Q: Which surface does this nanobody cover on its target, a bacterial helix-turn-helix conjugative transposon-like domain-containing protein?

Target: MGNPNLLPYETIVRATNGEPEAVDEVLRHYSKQIRIAAIENGHIDRDTEDSIKQRLVTALFKFRFDEQKV

Starting nanobody: QVQLQESGGGLVQPGGSLRLSCAASGFTVGDYYMSWVRQAPGEGREWVSTISSGGRDTYYADSVKGRFTIARDNVKNTLYLLMDSLKSDDTAVYYCARLGSVGSGKIYWGQGTQVTVSS

Predicted complex (target, then binder):
């Protein structure tokens, strides 16, 4: 039984390939944690929530595409 | 047959602007995540920007944010990268990519278009 806060590795791999349903699943999976991290003065700050979502998706695409020459 | 063909690259001075185009055939651009990726001489690949399927969301590398705009035209089935305030660090071959679909992680690439920013 896996940790319910952990996203399956398979889904992360599919998301890094840009499969639309997988990207949506990553965002949905972390949506509660993202909203909690965006709480200011007892309310969700939507600019912070959007910024965190942006950084998550950016990290996926950087992971997939960025490459260091050997 | 999926094909991607980039155009619009060229030589520009620092501070200049270019619009890159990526003509797509064999699929509908709006159905897929589409990306721009660049590679400078002697360097590894660098992700530049991605537009979501449906076009609702756009994402940019920090190095280009505020200067580059990704866009698409569903009528022409074409992806664009509007580049403003170009710097020498932007010199690279720019590739268009169609990202994966349901059940397939295969990514399709164009041949690339050269952008050179030089004084």
């Amino acid at each position: 039984m896996g940790n319910p806060n952990l996203l399956p590795y398979e889904t992360i791999v599919r998301a890094t390939n840009g499969e639309p349903e997988a990207v949506d699943e990553v965002l949905r999976h972390y949506s509660k944690q993202i909203r909690i991290a965006a709480i200011e003065n007892g309310h969700i700050d939507r600019d912070t929530e959007d910024s965190i979502k942006q950084r998550l998706v950016t990290a996926l695409f950087k992971f997939r595409f960025d490459e260091q020459k050997v | 047959q999926v094909q991607l063909q980039e155009s619009g690259g060229g030589l520009v001075q620092p501070g200049g602007s270019l619009r890159l185009s990526c003509a797509a055939s064999g699929f509908t651009v709006g159905d897929y995540y589409m990306s721009w990726v660049r590679q400078a001489p002697g360097e590894g690949r660098e992700w530049v920007s991605t537009i979501s399927s449906g076009g609702r969301d756009t994402y940019y590398a920090d190095s280009v944010k505020g200067r580059f705009t990704i866009a698409r035209d569903n009528v022409k089935n074409t992806l664009y990268l509007l580049m403003d305030s170009l710097k020498s660090d932007d010199t690279a071959v720019y590739y268009c990519a169609r990202l994966g679909s349901v059940g397939s992680g295969k990514i399709y690439w164009g041949q690339g278009t050269q952008v050179t920013v030089s004084s």

A: It covers a largely helical patch, with the target's Pro20, Val23, Phe61 and Phe65 amid polar residues such as Asn17, Glu19 and Gln54. Every structure and binding effect here is computed rather than measured. Numbering runs sequentially along each chain, without an antibody scheme. Each variant mutates the reference, the best binder so far, and is compared with it.

Q: Do Val102 to Pro and Ile107 to Thr raise binding?

A: They don't; they lower predicted binding. Ile107 in CDR3 rests against target Arg64 and Phe65, whereas threonine only hydrogen-bonds to Arg64. The binder's Gly100 also loses its backbone bond to target Asn17. Either mutation could be responsible.

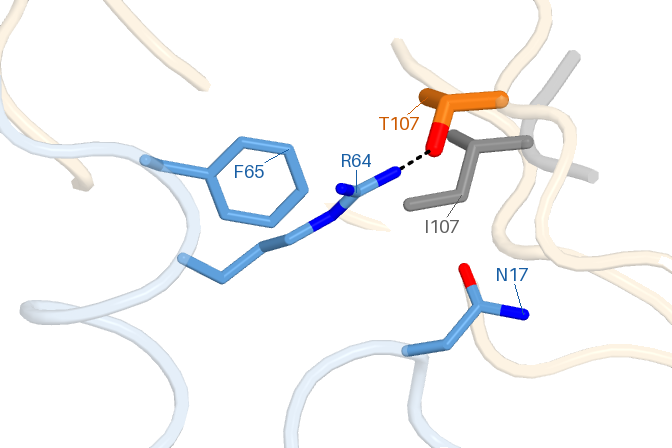
Ile107 to Thr near target Asn17, Arg64 and Phe65, with the old side chain gray, the new orange and target residues blue. Dashes in these pictures mark polar contacts in a single prediction; the text counts only contacts that most of the models share.

Q: What is the expected effect of Gly100 to Leu?

A: It is expected to diminish binding greatly. This CDR3 glycine bonds backbone to backbone with target Asn17, and the variant has no reliable pose. So close an approach may leave little room for a side chain.

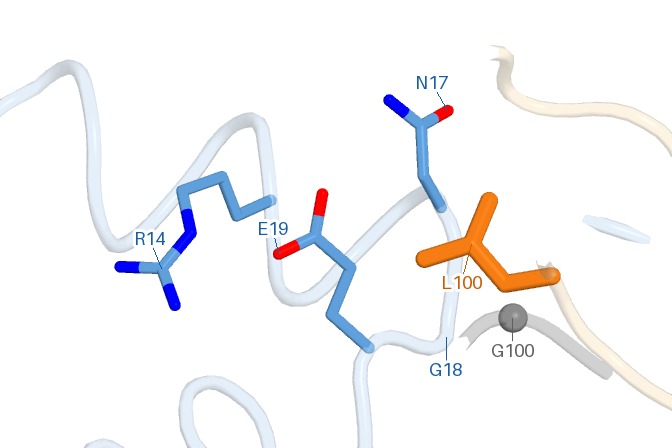
Gly100 to Leu near target Asn17, Gly18 and Glu19.

Q: Would Leu99 to Tyr with Ser104 to Thr make the binder better?

A: Probably not; it looks worse. In CDR3, Leu99 meets target Asn17, Gly18, Phe61 and Phe65, while Ser104 only grazes target Glu19. Tyrosine may crowd the leucine's site, but the paired mutations and an uncertain pose leave that open.

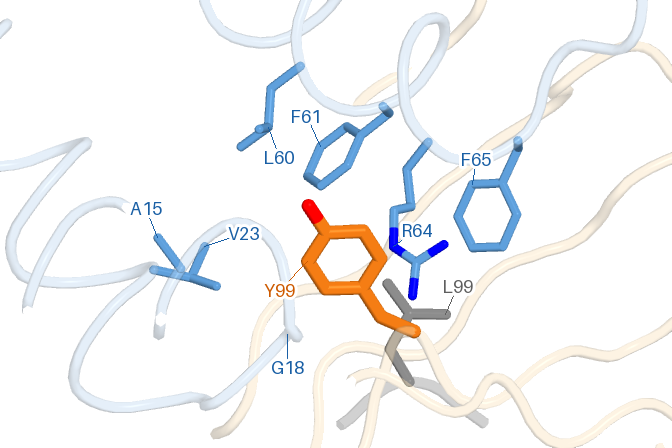
Leu99 to Tyr near target Gly18, Phe61 and Phe65.

Q: What do Ser35 to Trp and Ser101 to His do to target engagement?

A: Much weaker engagement is predicted, with no dependable pose. Ser35 in CDR1 touches target Phe65, and Ser101 in CDR3 brushes target Glu19. Either ring might be too bulky.

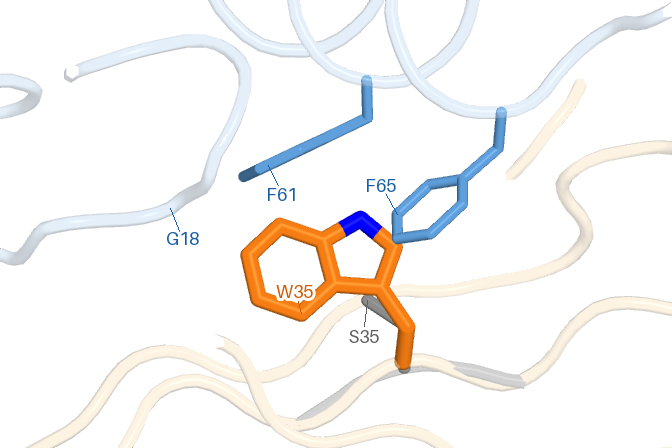
Ser35 to Trp, overlaid on the reference pose, near target Gly18, Phe61 and Phe65.

Q: Does Ser53 to Phe raise binding?

A: It does in the prediction, and this becomes the reference. Serine in CDR2 hardly reaches target Pro20, whereas phenylalanine lies against it, plausibly burying nonpolar surface. Elsewhere, the binder's Gly105 gains a backbone hydrogen bond to target Glu19, and its Ser35 eases off target Phe65.

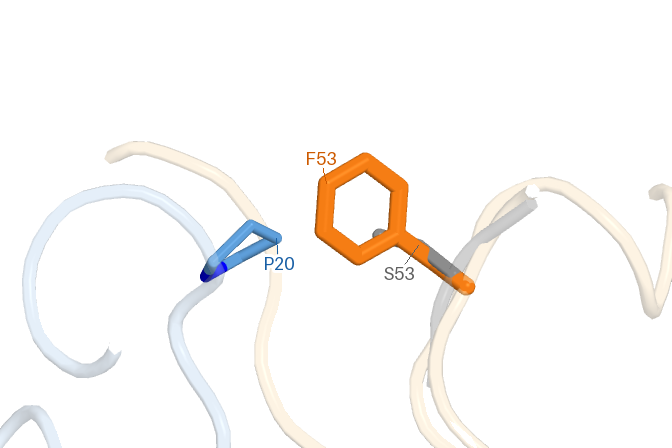
Ser53 to Phe beside target Pro20.

Q: What should I expect from Tyr33 to Gly with Leu99 to Ser?

A: Binding is expected to fall sharply. Tyr33 in CDR1 covers target Pro20, Val23 and Phe61; glycine merely skims target Asn17 and Gly18. Serine keeps only the leucine's contact with target Asn17, and the pose shifts. Losing so much hydrophobic packing is the likely cost.

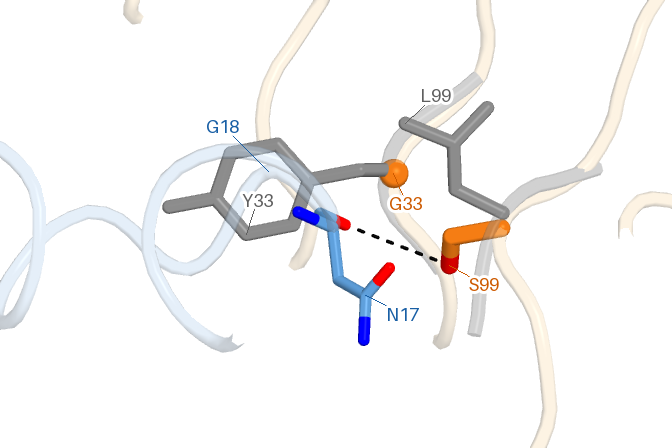
Tyr33 to Gly and Leu99 to Ser near target Asn17 and Gly18, with the old binder overlaid on the new pose.

Q: Would Thr58 to His be an improvement?

A: Probably not; it looks far worse. The backbone of the binder's Thr58, in CDR2, hydrogen-bonds to target Gln54, while histidine makes no lasting contact. Threonine may help position that backbone.

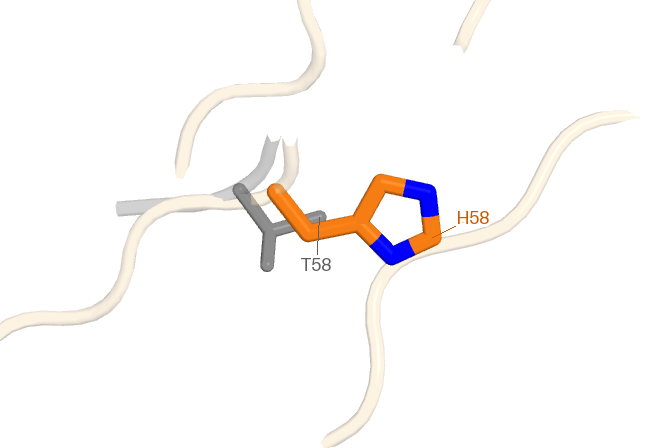
Binder Thr58 to His, with no target residue close enough to draw.

Q: Predict the consequence of Ser104 to Lys with Gly105 to Tyr.

A: Engagement is predicted to weaken. Lysine loses serine's faint contact with target Glu19, and tyrosine trades glycine's backbone bond to that glutamate for glancing contacts with target Arg14 and Asn17. The binder's Tyr33 also leaves target Val23, and new packing elsewhere apparently fails to compensate.

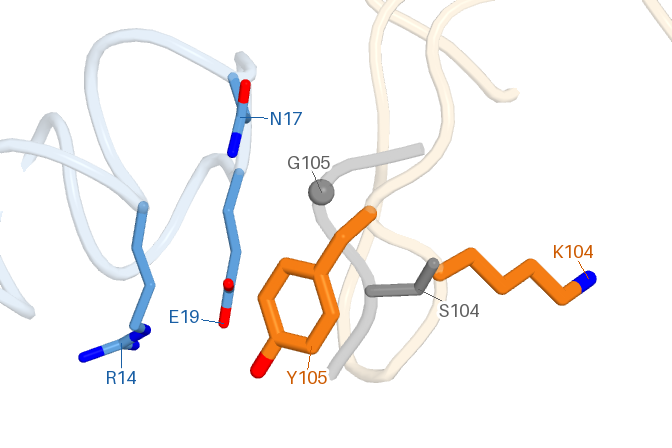
Ser104 to Lys and Gly105 to Tyr near target Arg14, Asn17 and Glu19.

Q: Does Ile107 to Thr alone raise binding?

A: It doesn't; predicted binding drops steeply, and no trustworthy pose emerges. The smaller, polar threonine probably cannot replace isoleucine's packing against target Arg64 and Phe65.

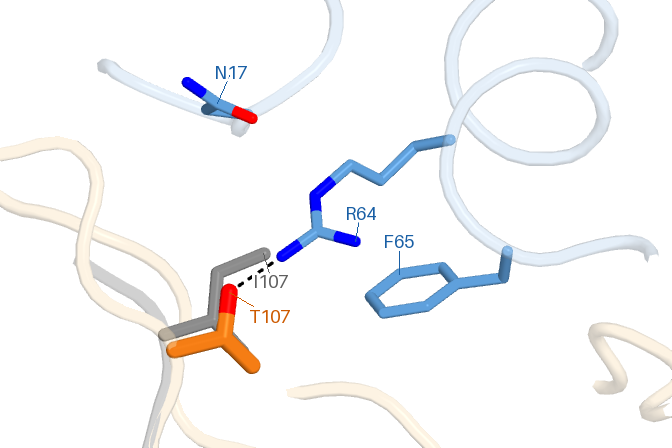
Ile107 to Thr near target Asn17, Arg64 and Phe65.

Q: What effect is expected from Gly100 to Gln?

A: It is expected to diminish binding severely. Glycine's backbone bond to target Asn17 gives way to an uncertain pose. A polar side chain fares as leucine does, suggesting a problem of size or backbone shape.

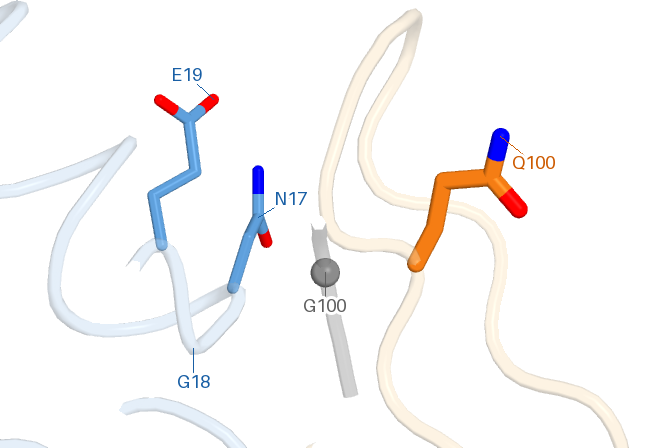
Gly100 to Gln near target Asn17, Gly18 and Glu19.

Q: Would Phe53 to Ser with Ile107 to Leu make a better binder?

A: Probably not; it looks much worse. Serine still meets target Pro20, and leucine target Arg64 and Phe65, but the binder's backbone bonds to target Gln54 and Glu19 disappear. Both undoing the earlier gain and leucine's different branching may contribute.

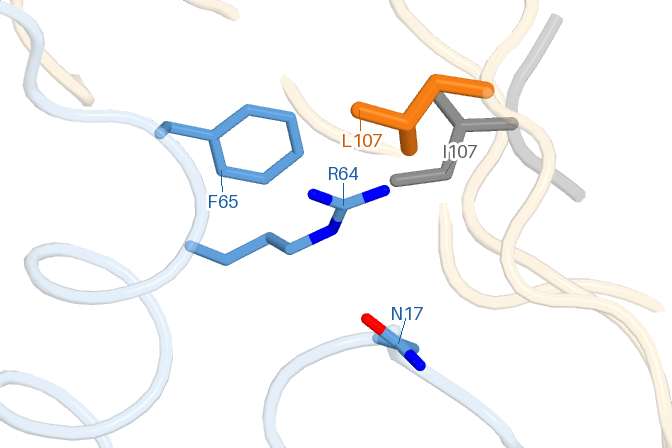
Ile107 to Leu near target Asn17, Arg64 and Phe65.

Q: How would Ser101 to Tyr with Ile107 to Met affect engagement?

A: Far weaker engagement is predicted. The serine lightly touches target Glu19 and Pro20, and the isoleucine sits against target Arg64 and Phe65. The variant cannot be placed reliably, so contacts cannot apportion the blame.

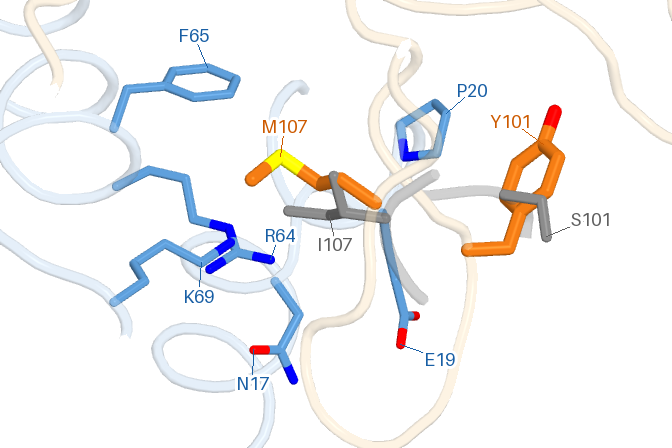
Ser101 to Tyr and Ile107 to Met near target Glu19, Pro20, Arg64 and Phe65.

Q: Say whether Gly100 to His raises binding.

A: It doesn't; modelled binding is much lower. Histidine only brushes target Asn17 and Gly18. Backbone bonds to target Asn17, Glu19 and Gln54 go, although one to Arg64 appears. Again, the loop seems to need glycine here.

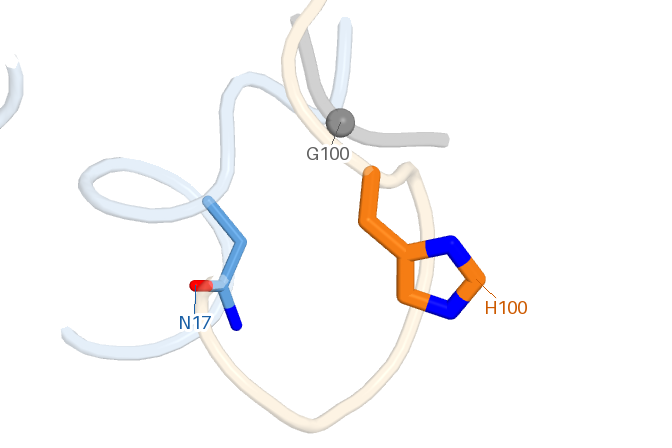
Gly100 to His near target Asn17, with the old binder overlaid on the new pose.

Q: What is the expected effect of Ser35 to Asn?

A: A large loss of binding is expected, with no settled pose. Serine now scarcely touches target Phe65, so lost contact explains little. There may be no space for even a modestly larger residue.

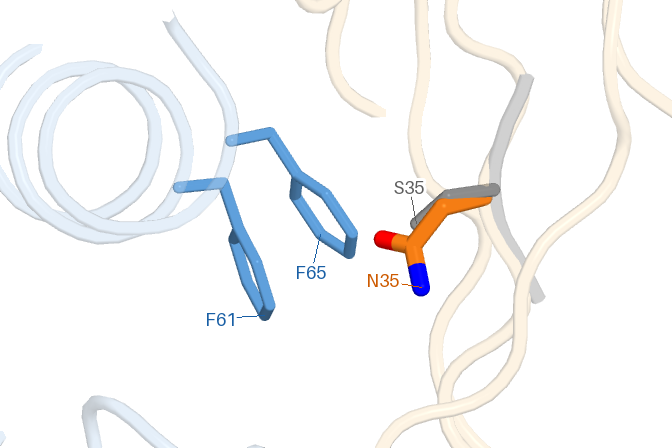
Ser35 to Asn near target Phe61 and Phe65.

Q: Would Gly105 to Leu with Ile107 to Tyr improve the binder?

A: Probably not; it looks far worse, and its placement is uncertain. Added bulk could disturb the glycine's backbone bond to target Glu19, the isoleucine's site on target Arg64 and Phe65, or both.

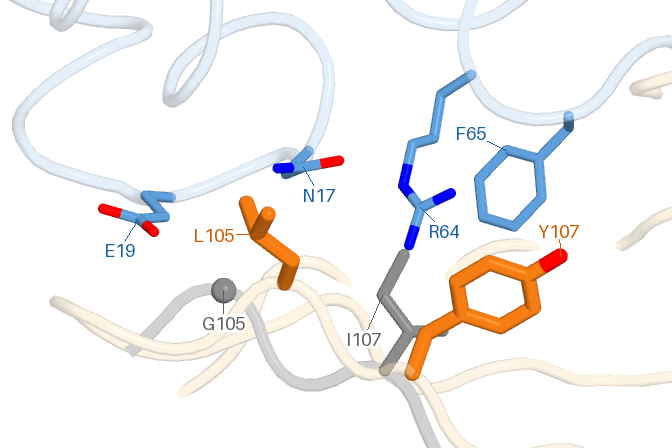
Gly105 to Leu and Ile107 to Tyr near target Glu19, Arg64 and Phe65.

Q: Predict the consequence of Ser101 to Tyr alone.

A: Engagement is predicted to be much weaker, without a convincing pose, so tyrosine is harmful even with the binder's Ile107 intact. Serine only skims target Glu19 and Pro20, but a large ring may not fit there.

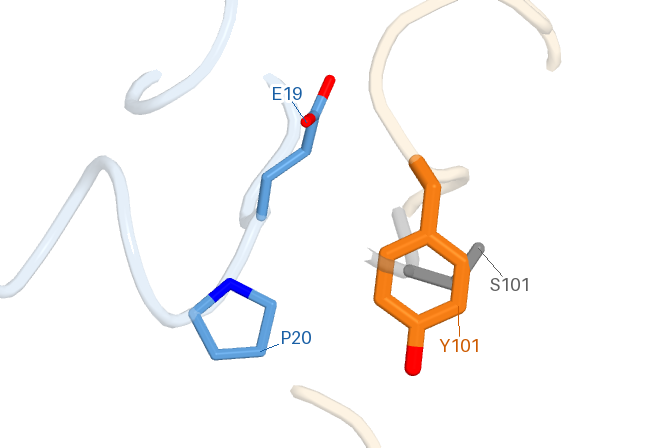
Ser101 to Tyr, overlaid on the reference pose, near target Glu19 and Pro20.

Q: Does Gly103 to Leu raise binding?

A: It doesn't; computed binding falls greatly, and the pose is unresolved. This CDR3 glycine hardly contacts target Glu19, so its value may lie in letting the loop turn.

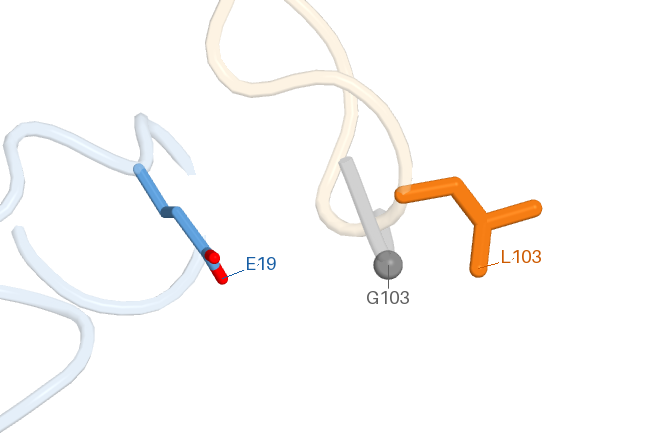
Gly103 to Leu beside target Glu19.

Q: What should I expect from Asp57 to Arg?

A: It is expected to enhance binding, and becomes the reference. The CDR2 aspartate has no stable target contact, and arginine just reaches target Gln54, so contacts explain little. A positive charge may suit the target's nearby Asp50 better than a negative one.

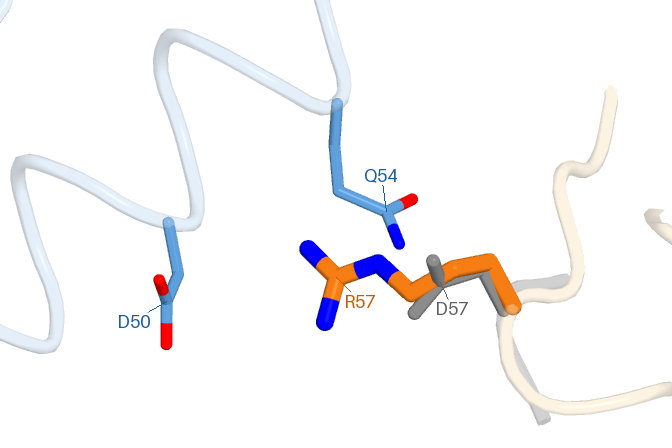
Asp57 to Arg near target Asp50 and Gln54.

Q: Would Phe53 to Pro with Val102 to Lys make the binder better?

A: Probably, yes, and this becomes the reference. Proline keeps phenylalanine's contact with target Pro20, and lysine keeps valine's with target Glu21. Lysine may complement that acidic patch, but no salt bridge is modelled, and neither mutation can be credited alone.

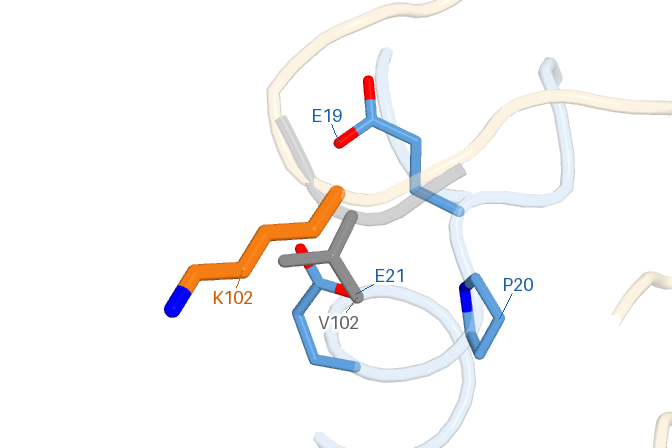
Val102 to Lys near target Glu19, Pro20 and Glu21.

Q: Which design is best overall?

A: The one carrying Ser53 to Pro, Asp57 to Arg and Val102 to Lys. It is predicted to bind far better than the start, with a confidently modelled interface.

Final nanobody: QVQLQESGGGLVQPGGSLRLSCAASGFTVGDYYMSWVRQAPGEGREWVSTISPGGRRTYYADSVKGRFTIARDNVKNTLYLLMDSLKSDDTAVYYCARLGSKGSGKIYWGQGTQVTVSS

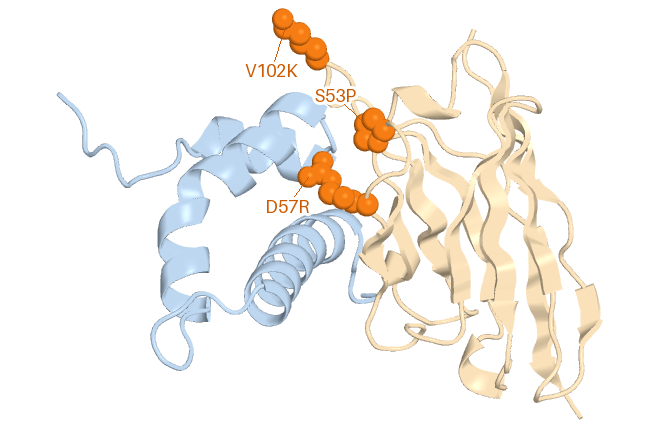
The final complex, with the target pale blue, the binder pale orange and side chains that differ from the start as orange spheres.

Q: What does this target want from a binder?

A: The predictions favor hydrophobic and aromatic cover for target Phe61 and Phe65, supplied by the binder's Tyr33, Leu99 and Ile107, alongside its untested framework residues Val37, Trp47 and Trp109. They also favor keeping backbone hydrogen bonds from the binder's Thr58 to target Gln54, its Gly100 to target Asn17, and its Gly103 and Gly105 to target Glu19.

The predicted gains come with a nonpolar ring at binder position 53 against target Pro20, and positive charges at 57 and 102 near acidic target residues, though Pro53 and Lys102 are only tested together. In the binder, the predictions argue against enlarging Ser35 or Ser101, adding bulk at the CDR3 glycines, stripping Tyr33 and Leu99 together, or replacing Thr58 or Ile107.